Side-chain swaps in a nanobody against RsbW

The target was the serine/threonine-protein kinase RsbW from Bacteroidales.

Target sequence: MDKLEFSIASEIGNIVKVENFIDYFSDVYNVEPDVFGKISLCVIEAVNNAILYGNKLDSSKYVKFLVYEEEKRLFVAVKDEGEGFDYSYIPDPTLPDNIEKDAGRGLYLMKTLSDDLIFEDGGSKVTMVFNL

Starting nanobody, numbered sequentially rather than by an antibody scheme: QVQLVESGGGLVRPGGSLRLSCAASGSTSGIFLMGWYRQAPGKQRELVARITSAGSIKYADSVKGRFTISRDNAKNAVYLQMNSLKPEDTAVYYCNAQAGSYTGDDYWGQGTQVTVSS

Modelled complex:
């Protein structure tokens, strides 16, 4: 099955284009409403991280998306052009001190709501996996 | 490399109807979304309605139940049926398209005037 590709310049105003793309690929893969909610929250958080922390609002740098389905699982990859980060361990979301920290809040959402989370390219590429 | 051409604007009385059309030409194979924005004098451009090539639709709250967006994928065209028009619907209406190119480009038409007045 062909993979869906998309990209945006690293500007906050482009998040609406991402919301449109999420609607599109969710319809292509017939995503159920509760899974759609999880995908939406995770992908927007990943995009915010890519724009703000990866690409640091440099509009000459892009956030790139790859979306595909394999064995009834949806893979949504988000890649920035930044240097990455240390993703060796994501703080345990059940610990109260970690849940409320700014540094871990976005990663906590992605880990909690997706069915799997894969980091590549030193942390500048994250793939969120959702059971369909 | 996409050109959007709007038509169907004009003058209509309150309670009337208009149908806007927009045709895309050029390198249209990557377009996954088409829609309509509007801008009244002194106001920001706002979404009216948009539809993806897979059929997902979104409307602004101010037009729900009165406007209907539709799409002809074979013609790369999008339509806006505007019923029960009100003076506050007066604006320039712009066709918009999004493509899944490497740069994520947006495309815009030149706009068509809709005036709702007695």
């Amino acid at each position: 099955m062909d993979k869906l590709e998309f990209s945006i310049a690293s500007e906050i105003g482009n998040i609406v284009k991402v919301e449109n793309f999420i609607d599109y690929f969710s319809d292509v893969y017939n995503v159920e409403p509760d899974v759609f909610g999880k995908i939406s929250l995770c992908v927007i958080e990943a995009v915010n991280n890519a724009i703000l922390y990866g690409n640091k609002l440099d509009s000459s740098k892009y956030v790139k998306f790859l979306v595909y389905e394999e064995e009834k699982r949806l893979f949504v990859a988000v890649k920035d052009e930044g240097e990455g980060f240390d993703y060796s361990y994501i703080p345990d979301p059940t610990l109260p001190d970690n849940i409320e920290k700014d540094a871990g809040r976005g990663l906590y959402l992605m880990k909690t709501l997706s069915d799997d989370l894969i980091f590549e390219d030193g942390g500048s590429k994250v793939t969120m996996v959702f059971n369909l | 490399q996409v050109q959007l051409v709007e038509s169907g604007g004009g003058l209509v009385r309150p309670g009337g109807s208009l149908r806007l059309s927009c045709a895309a030409s050029g390198s249209t194979s990557g377009i996954f979304l088409m829609g309509w924005y509007r801008q009244a004098p002194g106001k920001q451009r706002e979404l009216v309605a948009r539809i993806t090539s897979a059929g997902s639709i979104k409307y602004a709250d101010s037009v729900k139940g009165r406007f209907t967006i539709s799409r002809d994928n074979a013609k790369n065209a999008v339509y806006l049926q505007m019923n029960s028009l009100k003076p506050e619907d007066t604006a320039v209406y712009y066709c918009n398209a999004q493509a899944g190119s490497y740069t994520g480009d947006d495309y815009w038409g030149q706009g068509t005037q809709v005036t709702v007045s007695s």

All structures, and all judgments of whether a swap strengthened, weakened or preserved binding, were computed rather than measured.

1. The first variant combined F32P in the binder's CDR1 loop with G100L in CDR3. F32 had nestled among the target's F6, F21 and Y24, while G100 had only grazed the target's E5 and F6. Where both swaps were made, predicted affinity fell steeply, and the starting sequence remained the working design. No reliable bound structure emerged. Proline removes an aromatic ring and constrains the backbone, a plausible cause, although this variant could not separate the two swaps.

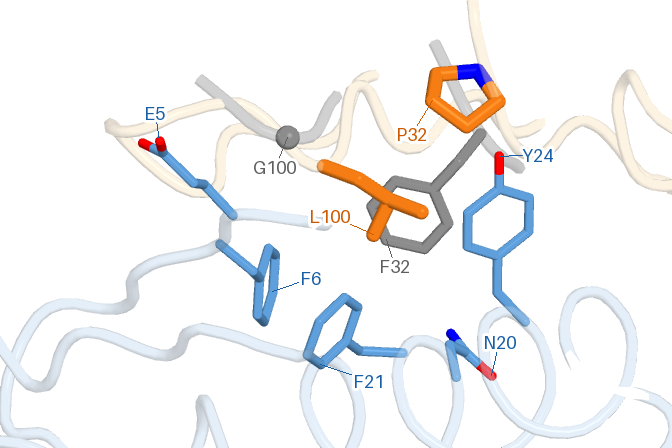
F32P and G100L, with old side chains in gray, new ones in orange, and target residues E5, F6, N20, F21 and Y24 in blue. These views use one predicted model apiece and draw its polar contacts as dashes; the text follows the consensus of the predictions, so the two can differ.

2. F32Y added a hydroxyl to the same ring, and S53T added a methyl group to a CDR2 residue that brushed the target's Y24. The pair rendered the binder less potent in the prediction and was dropped. The variant could not be placed on the target with confidence. A hydroxyl may be costly to bury among aromatic rings, but the bulkier threonine could also have contributed.

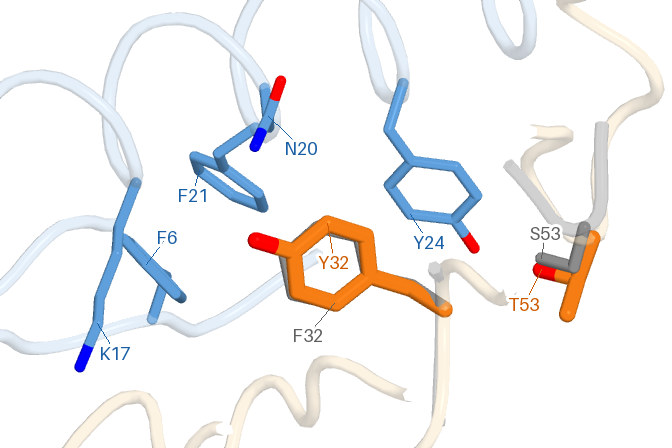
F32Y and S53T with target residues F6, K17, N20, F21 and Y24.

3. S56N lengthened a CDR2 residue that had been linked to the target's D27 by a backbone hydrogen bond. Taken alone, this swap was predicted to tighten binding, and it entered the working design. N56 lay against the target's D23 and hydrogen-bonded to D27. The amide's longer reach into this acidic stretch of helix probably outweighed the packing lost elsewhere, between binder A54 and target D27 and between binder Y102 and target K64.

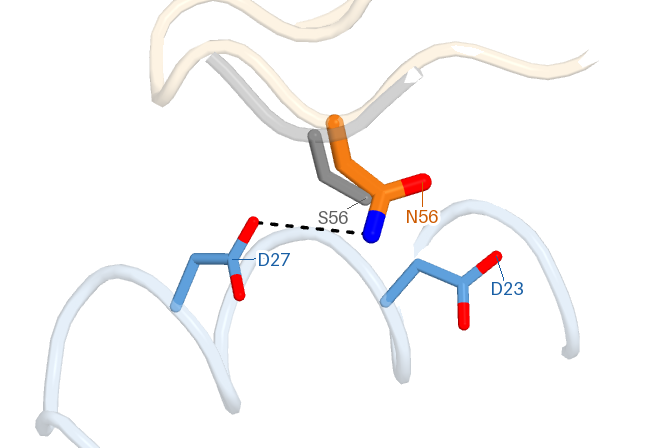
S56N with target residues D23 and D27.

4. R50H replaced a CDR2 arginine that had formed a hydrogen bond with the target's N20 and a salt bridge with its D23. Introducing histidine gave much looser predicted binding, so arginine stayed. The modelled complex was too uncertain to show new contacts. Histidine is shorter and mostly uncharged at neutral pH, and it probably could not serve both partners.

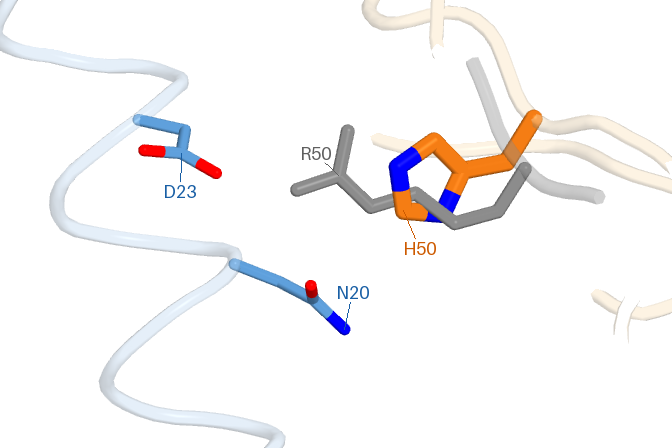
R50H with target residues N20 and D23.

5. N56F and K58M put hydrophobic side chains at two CDR2 positions. N56 had contacted the target's D23 and D27, and K58 had formed a salt bridge with D23. With these swaps, computed affinity dropped sharply, and neither was kept. No dependable binding arrangement was found. Both new residues seem poor partners for carboxylates, though their shares of the loss were unresolved.

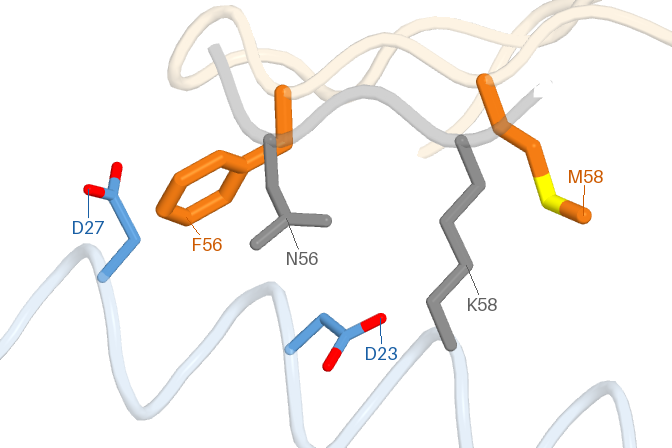
N56F and K58M with target residues D23 and D27.

6. K58N changed only the lysine that paired with the target's D23. It left the modelled binder far less potent and was discarded. Although the structure was too doubtful to interpret, a short, neutral amide cannot form a salt bridge. Loss of the positive charge would account for both this result and the preceding one.

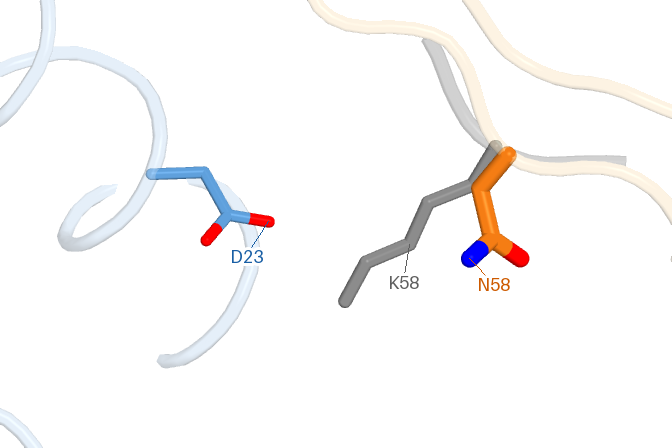
K58N with target residue D23.

7. G100L returned by itself, replacing the CDR3 glycine that skimmed the target's E5 and F6. This variant was predicted to bind more tightly than the working design, and the swap was carried forward with S56N. L100 rested against the target's F6 and F21, while binder Y102 gained packing and a hydrogen bond with target E5. Leucine probably covered aromatic surface that glycine had left open. In hindsight, F32P was the likely liability in the first variant.

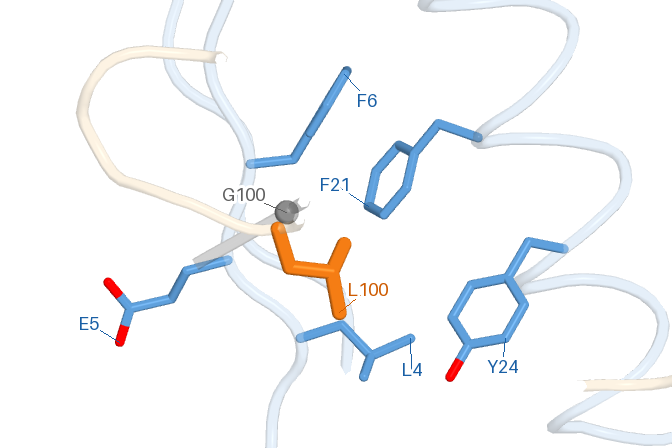
G100L with target residues L4, E5, F6, F21 and Y24.

8. Q98W enlarged a CDR3 residue that had leaned on the target's K17 and hydrogen-bonded to its N20. Introducing tryptophan led to far weaker computed binding, and glutamine was retained. The variant had no trustworthy placement on the target. The rigid indole may have been too bulky for the space beside the helix.

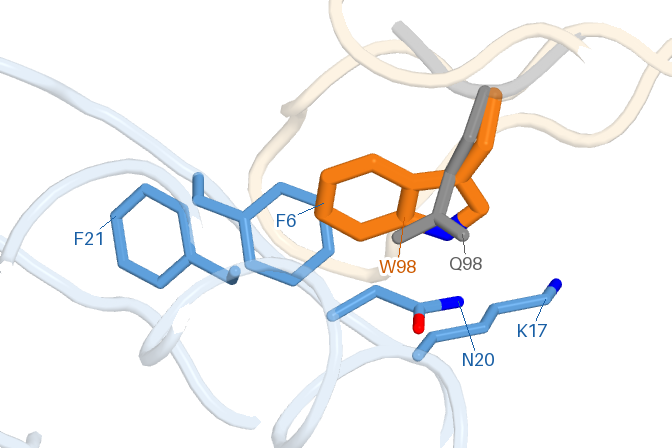
Q98W, laid onto the earlier design's bound structure, with target residues F6, K17, N20 and F21.

9. A99I and S101P altered CDR3 on either side of L100. A99 had made only glancing contact with the target's F6, whereas S101 had formed backbone hydrogen bonds with its S7. Where both swaps were made, predicted affinity climbed substantially, and both joined the working design. I99 had no consistent target contact, and P101 sat against target E5. Binder L100 reached target Y24, and binder Y102 gained a backbone-to-backbone hydrogen bond with target E5 and packing against F6. Meanwhile, binder Q98 released target K17 and N20, and binder F32 also lost touch with N20. Branched isoleucine and cyclic proline both restrict a backbone, so together they may have shaped the loop to fit the target's strand.

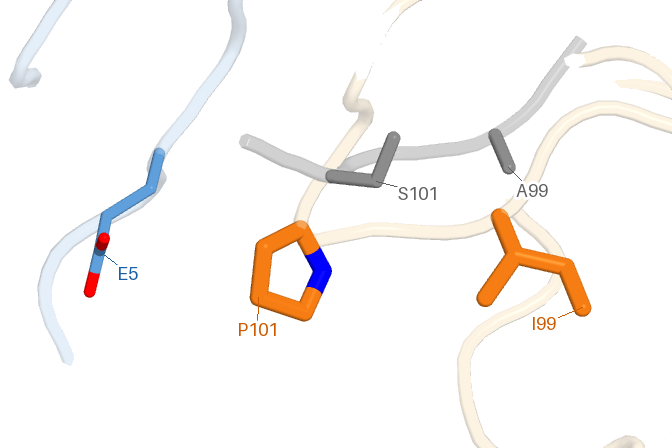
A99I and S101P with target residue E5.

10. N56S restored serine where asparagine now rested on the target's D23, and D106E lengthened a CDR3 residue in faint contact with the target's K17. The pair rendered the binder much less potent in the model and was set aside. E106 formed a salt bridge with K17, but S56 scarcely reached target D23 and D27. Binder A54 and L100 gained some packing, while binder F32 lost target F6 and F21. The new salt bridge apparently could not offset the losses.

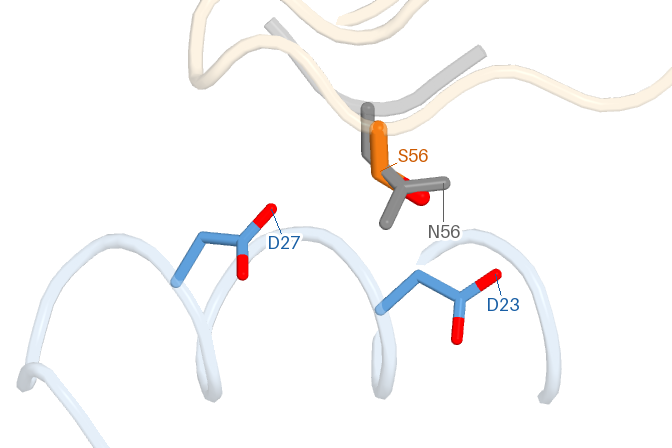
N56S with target residues D23 and D27.

11. F32W and L33R changed neighboring CDR1 residues, the first lying among the target's F6, F21 and Y24 and the second against its N20. This variant was expected to bind far less tightly than the working design, which stayed unchanged. No credible complex was obtained. The larger ring may have crowded the aromatic patch, or arginine may have fitted poorly in leucine's place.

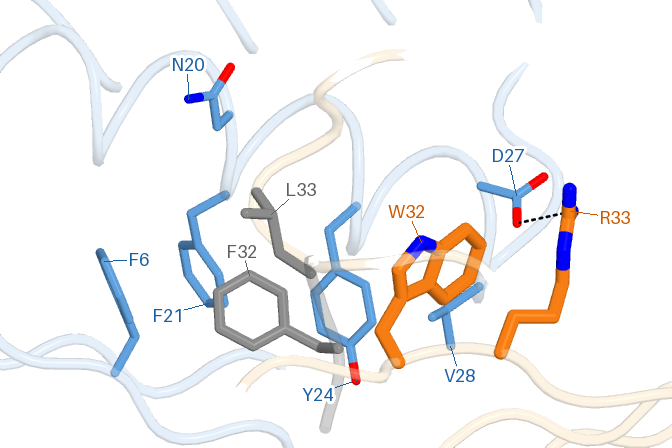
F32W and L33R with target residues F6, N20, F21, Y24, D27 and V28.

12. S53N placed an amide at the CDR2 position that lightly touched the target's Y24. Its introduction produced much looser predicted binding, so serine was kept. N53 touched Y24 just as lightly, and the contacts did not explain the loss.

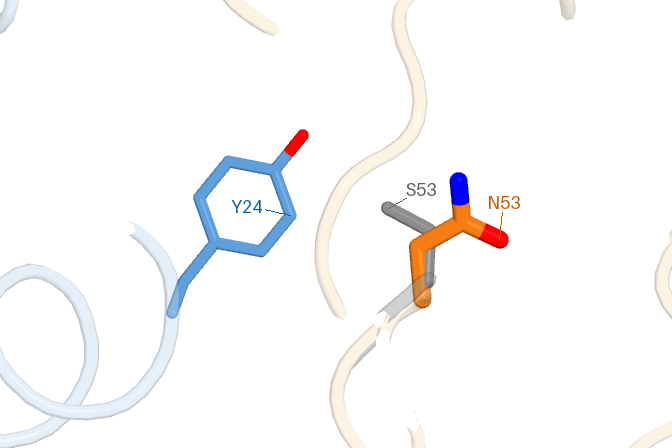
S53N with target residue Y24.

13. T52V changed a CDR2 residue lying against the target's Y24, and Y102L changed a well-connected CDR3 residue. Y102 had paired its backbone with target E5 and S7, contacted F6 and K17, and hydrogen-bonded to K17. With both swaps, modelled affinity fell a long way, and the variant was rejected. V52 still met Y24, but L102 had only a backbone hydrogen bond to S7. Binder F32 lost target F21, although binder L100 gained F6 and F21 and binder D106 formed a salt bridge with K17. These changes pointed toward the missing tyrosine, without clearing T52V.

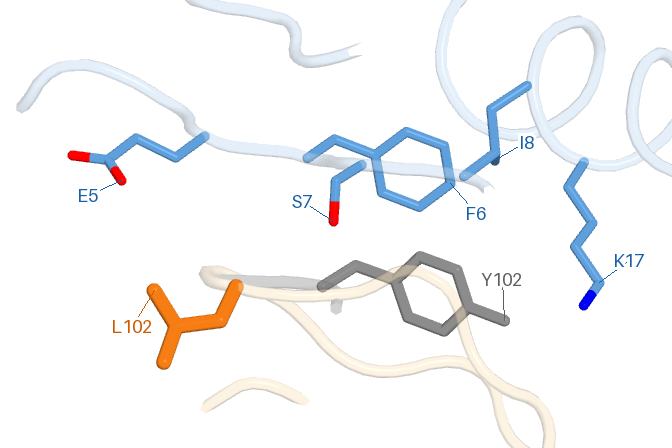
Y102L with target residues E5, F6, S7, I8 and K17.

14. F32L exchanged the ring that met the target's F6, F21 and Y24 for a branched aliphatic side chain. The swap made the binder far less potent by prediction and was not adopted. Its position on the target was uncertain. As a single swap, it suggested that hydrophobicity alone was insufficient here, and that phenylalanine's shape or reach mattered.

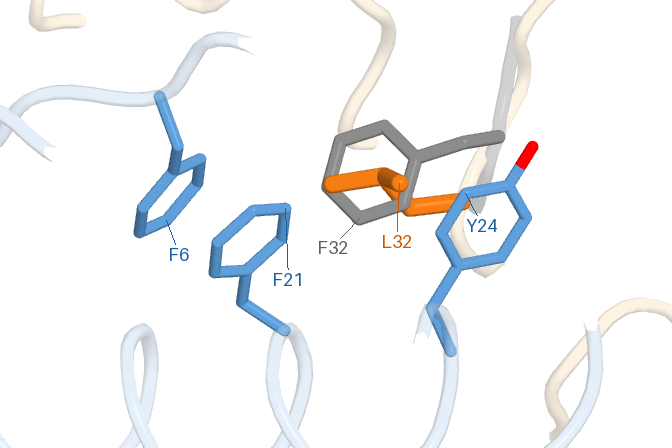
F32L with target residues F6, F21 and Y24.

15. S53Y put a large ring where serine had only brushed the target's Y24. Taken alone, it was predicted to weaken binding greatly, and the working design stood. Y53 pressed against target Y24 and D27, binder T52 and N56 gained hydrogen bonds to target D23, and binder L100 reached target L4. However, the binder lost R50's salt bridge to D23, F32's contact with F21 and T52's contact with Y24. The ring probably made its new contacts by displacing more valuable ones.

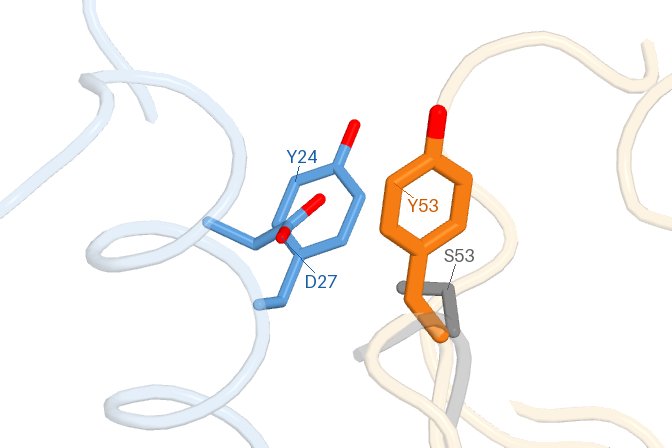
S53Y, with the old binder laid onto the new bound structure, beside target residues Y24 and D27.

16. T52S trimmed the CDR2 residue that lay on the target's Y24, and N56Y enlarged the one that lay on its D23. Introducing the two gave far looser computed binding, and neither was carried forward. New contacts could not be assigned reliably. Serine may have offered Y24 too little surface, or tyrosine may have been too bulky beside the acidic patch.

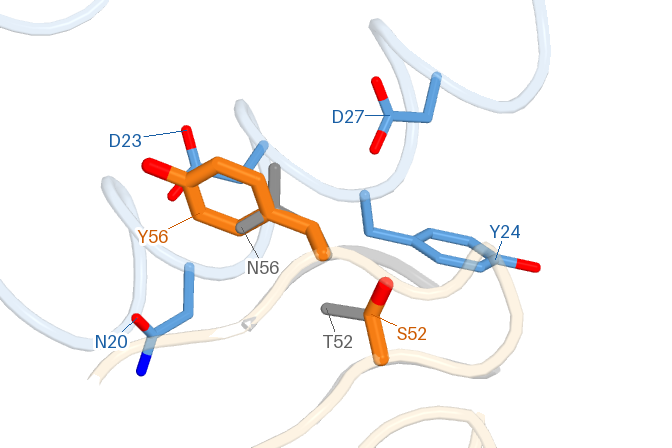
T52S and N56Y, laid onto the earlier design's bound structure, with target residues N20, D23, Y24 and D27.

17. T103S removed a methyl group from a CDR3 residue in marginal contact with the target's S7 and Y62. Where this swap was made, predicted affinity dropped steeply, so threonine remained. S103 grazed target F6 and S7, and the neighboring Y102 lost its backbone pairing with target E5 and S7 and its packing against F6. Binder L100 gained target F6 and F21, and binder G104 gained a backbone hydrogen bond to target K17. Threonine's branch may have helped keep the loop aligned with the target's strand.

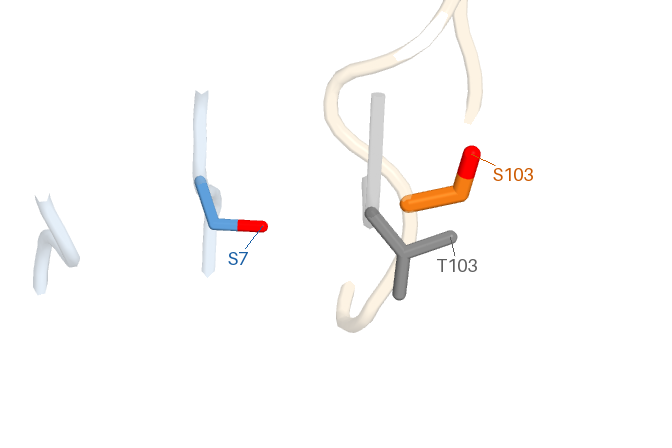
T103S with target residue S7.

18. F32M replaced the ring among the target's F6, F21 and Y24, while R50S removed the arginine that engaged its N20 and D23. Together they rendered the binder less potent in the prediction, and the working design was kept. M32 preserved the contacts with the aromatic patch, but S50 found no lasting partner. Binder K58 lost its salt bridge, and T52 and N56 lost their packing. New hydrogen bonds from binder N56 and Q98, and contact between binder L100 and target L4, apparently did not compensate. Removing arginine may have unsettled CDR2, although neither swap was tested alone.

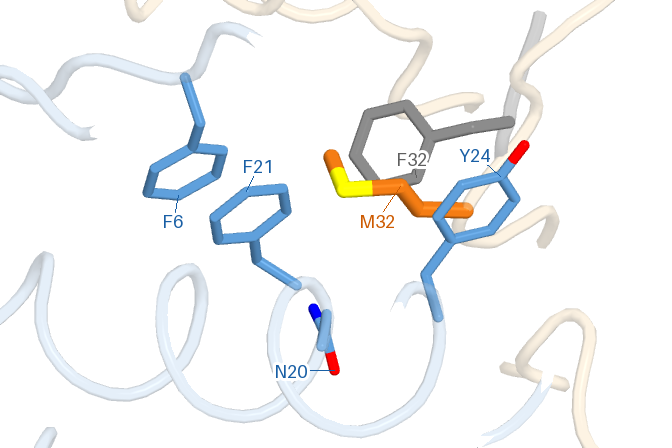
F32M with target residues F6, N20, F21 and Y24.

The best design overall was variant 9, which carried S56N, A99I, G100L and S101P. It was predicted to bind far more tightly than the starting nanobody, and its interface was modelled with confidence.

Final sequence: QVQLVESGGGLVRPGGSLRLSCAASGSTSGIFLMGWYRQAPGKQRELVARITSAGNIKYADSVKGRFTISRDNAKNAVYLQMNSLKPEDTAVYYCNAQILPYTGDDYWGQGTQVTVSS

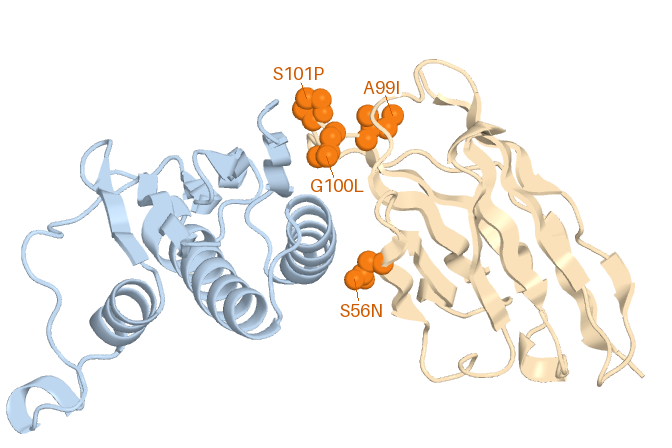
The whole final complex, with the target in pale blue, the binder in pale orange, and side chains that differ from the start as orange spheres.

Against the target's aromatic patch of F6, F21 and Y24, the predictions favored phenylalanine at binder position 32, supported by leucine at 100 and by T52 and A54 beside the target's Y24. Against the polar helix residues N20 and D23, they favored a binder with leucine at 33, long positive side chains at 50 and 58, and asparagine at 56. Along the target's strand from E5 to S7, they favored a CDR3 containing the I99 and P101 pair, threonine at 103, and tyrosine at 102, which paired with the strand while also reaching the target's K17.

The predictions argued against replacing binder F32, removing either positive charge near the target's D23, enlarging binder S53, or placing tryptophan at 98. Aromatic residues at 56 also fared poorly, though only in combination with other swaps. Even lightly touching positions such as 53 and 103 were sensitive to change, and extra contacts brought no predicted benefit when they came at the expense of F32's aromatic packing or Y102's pairing with the strand.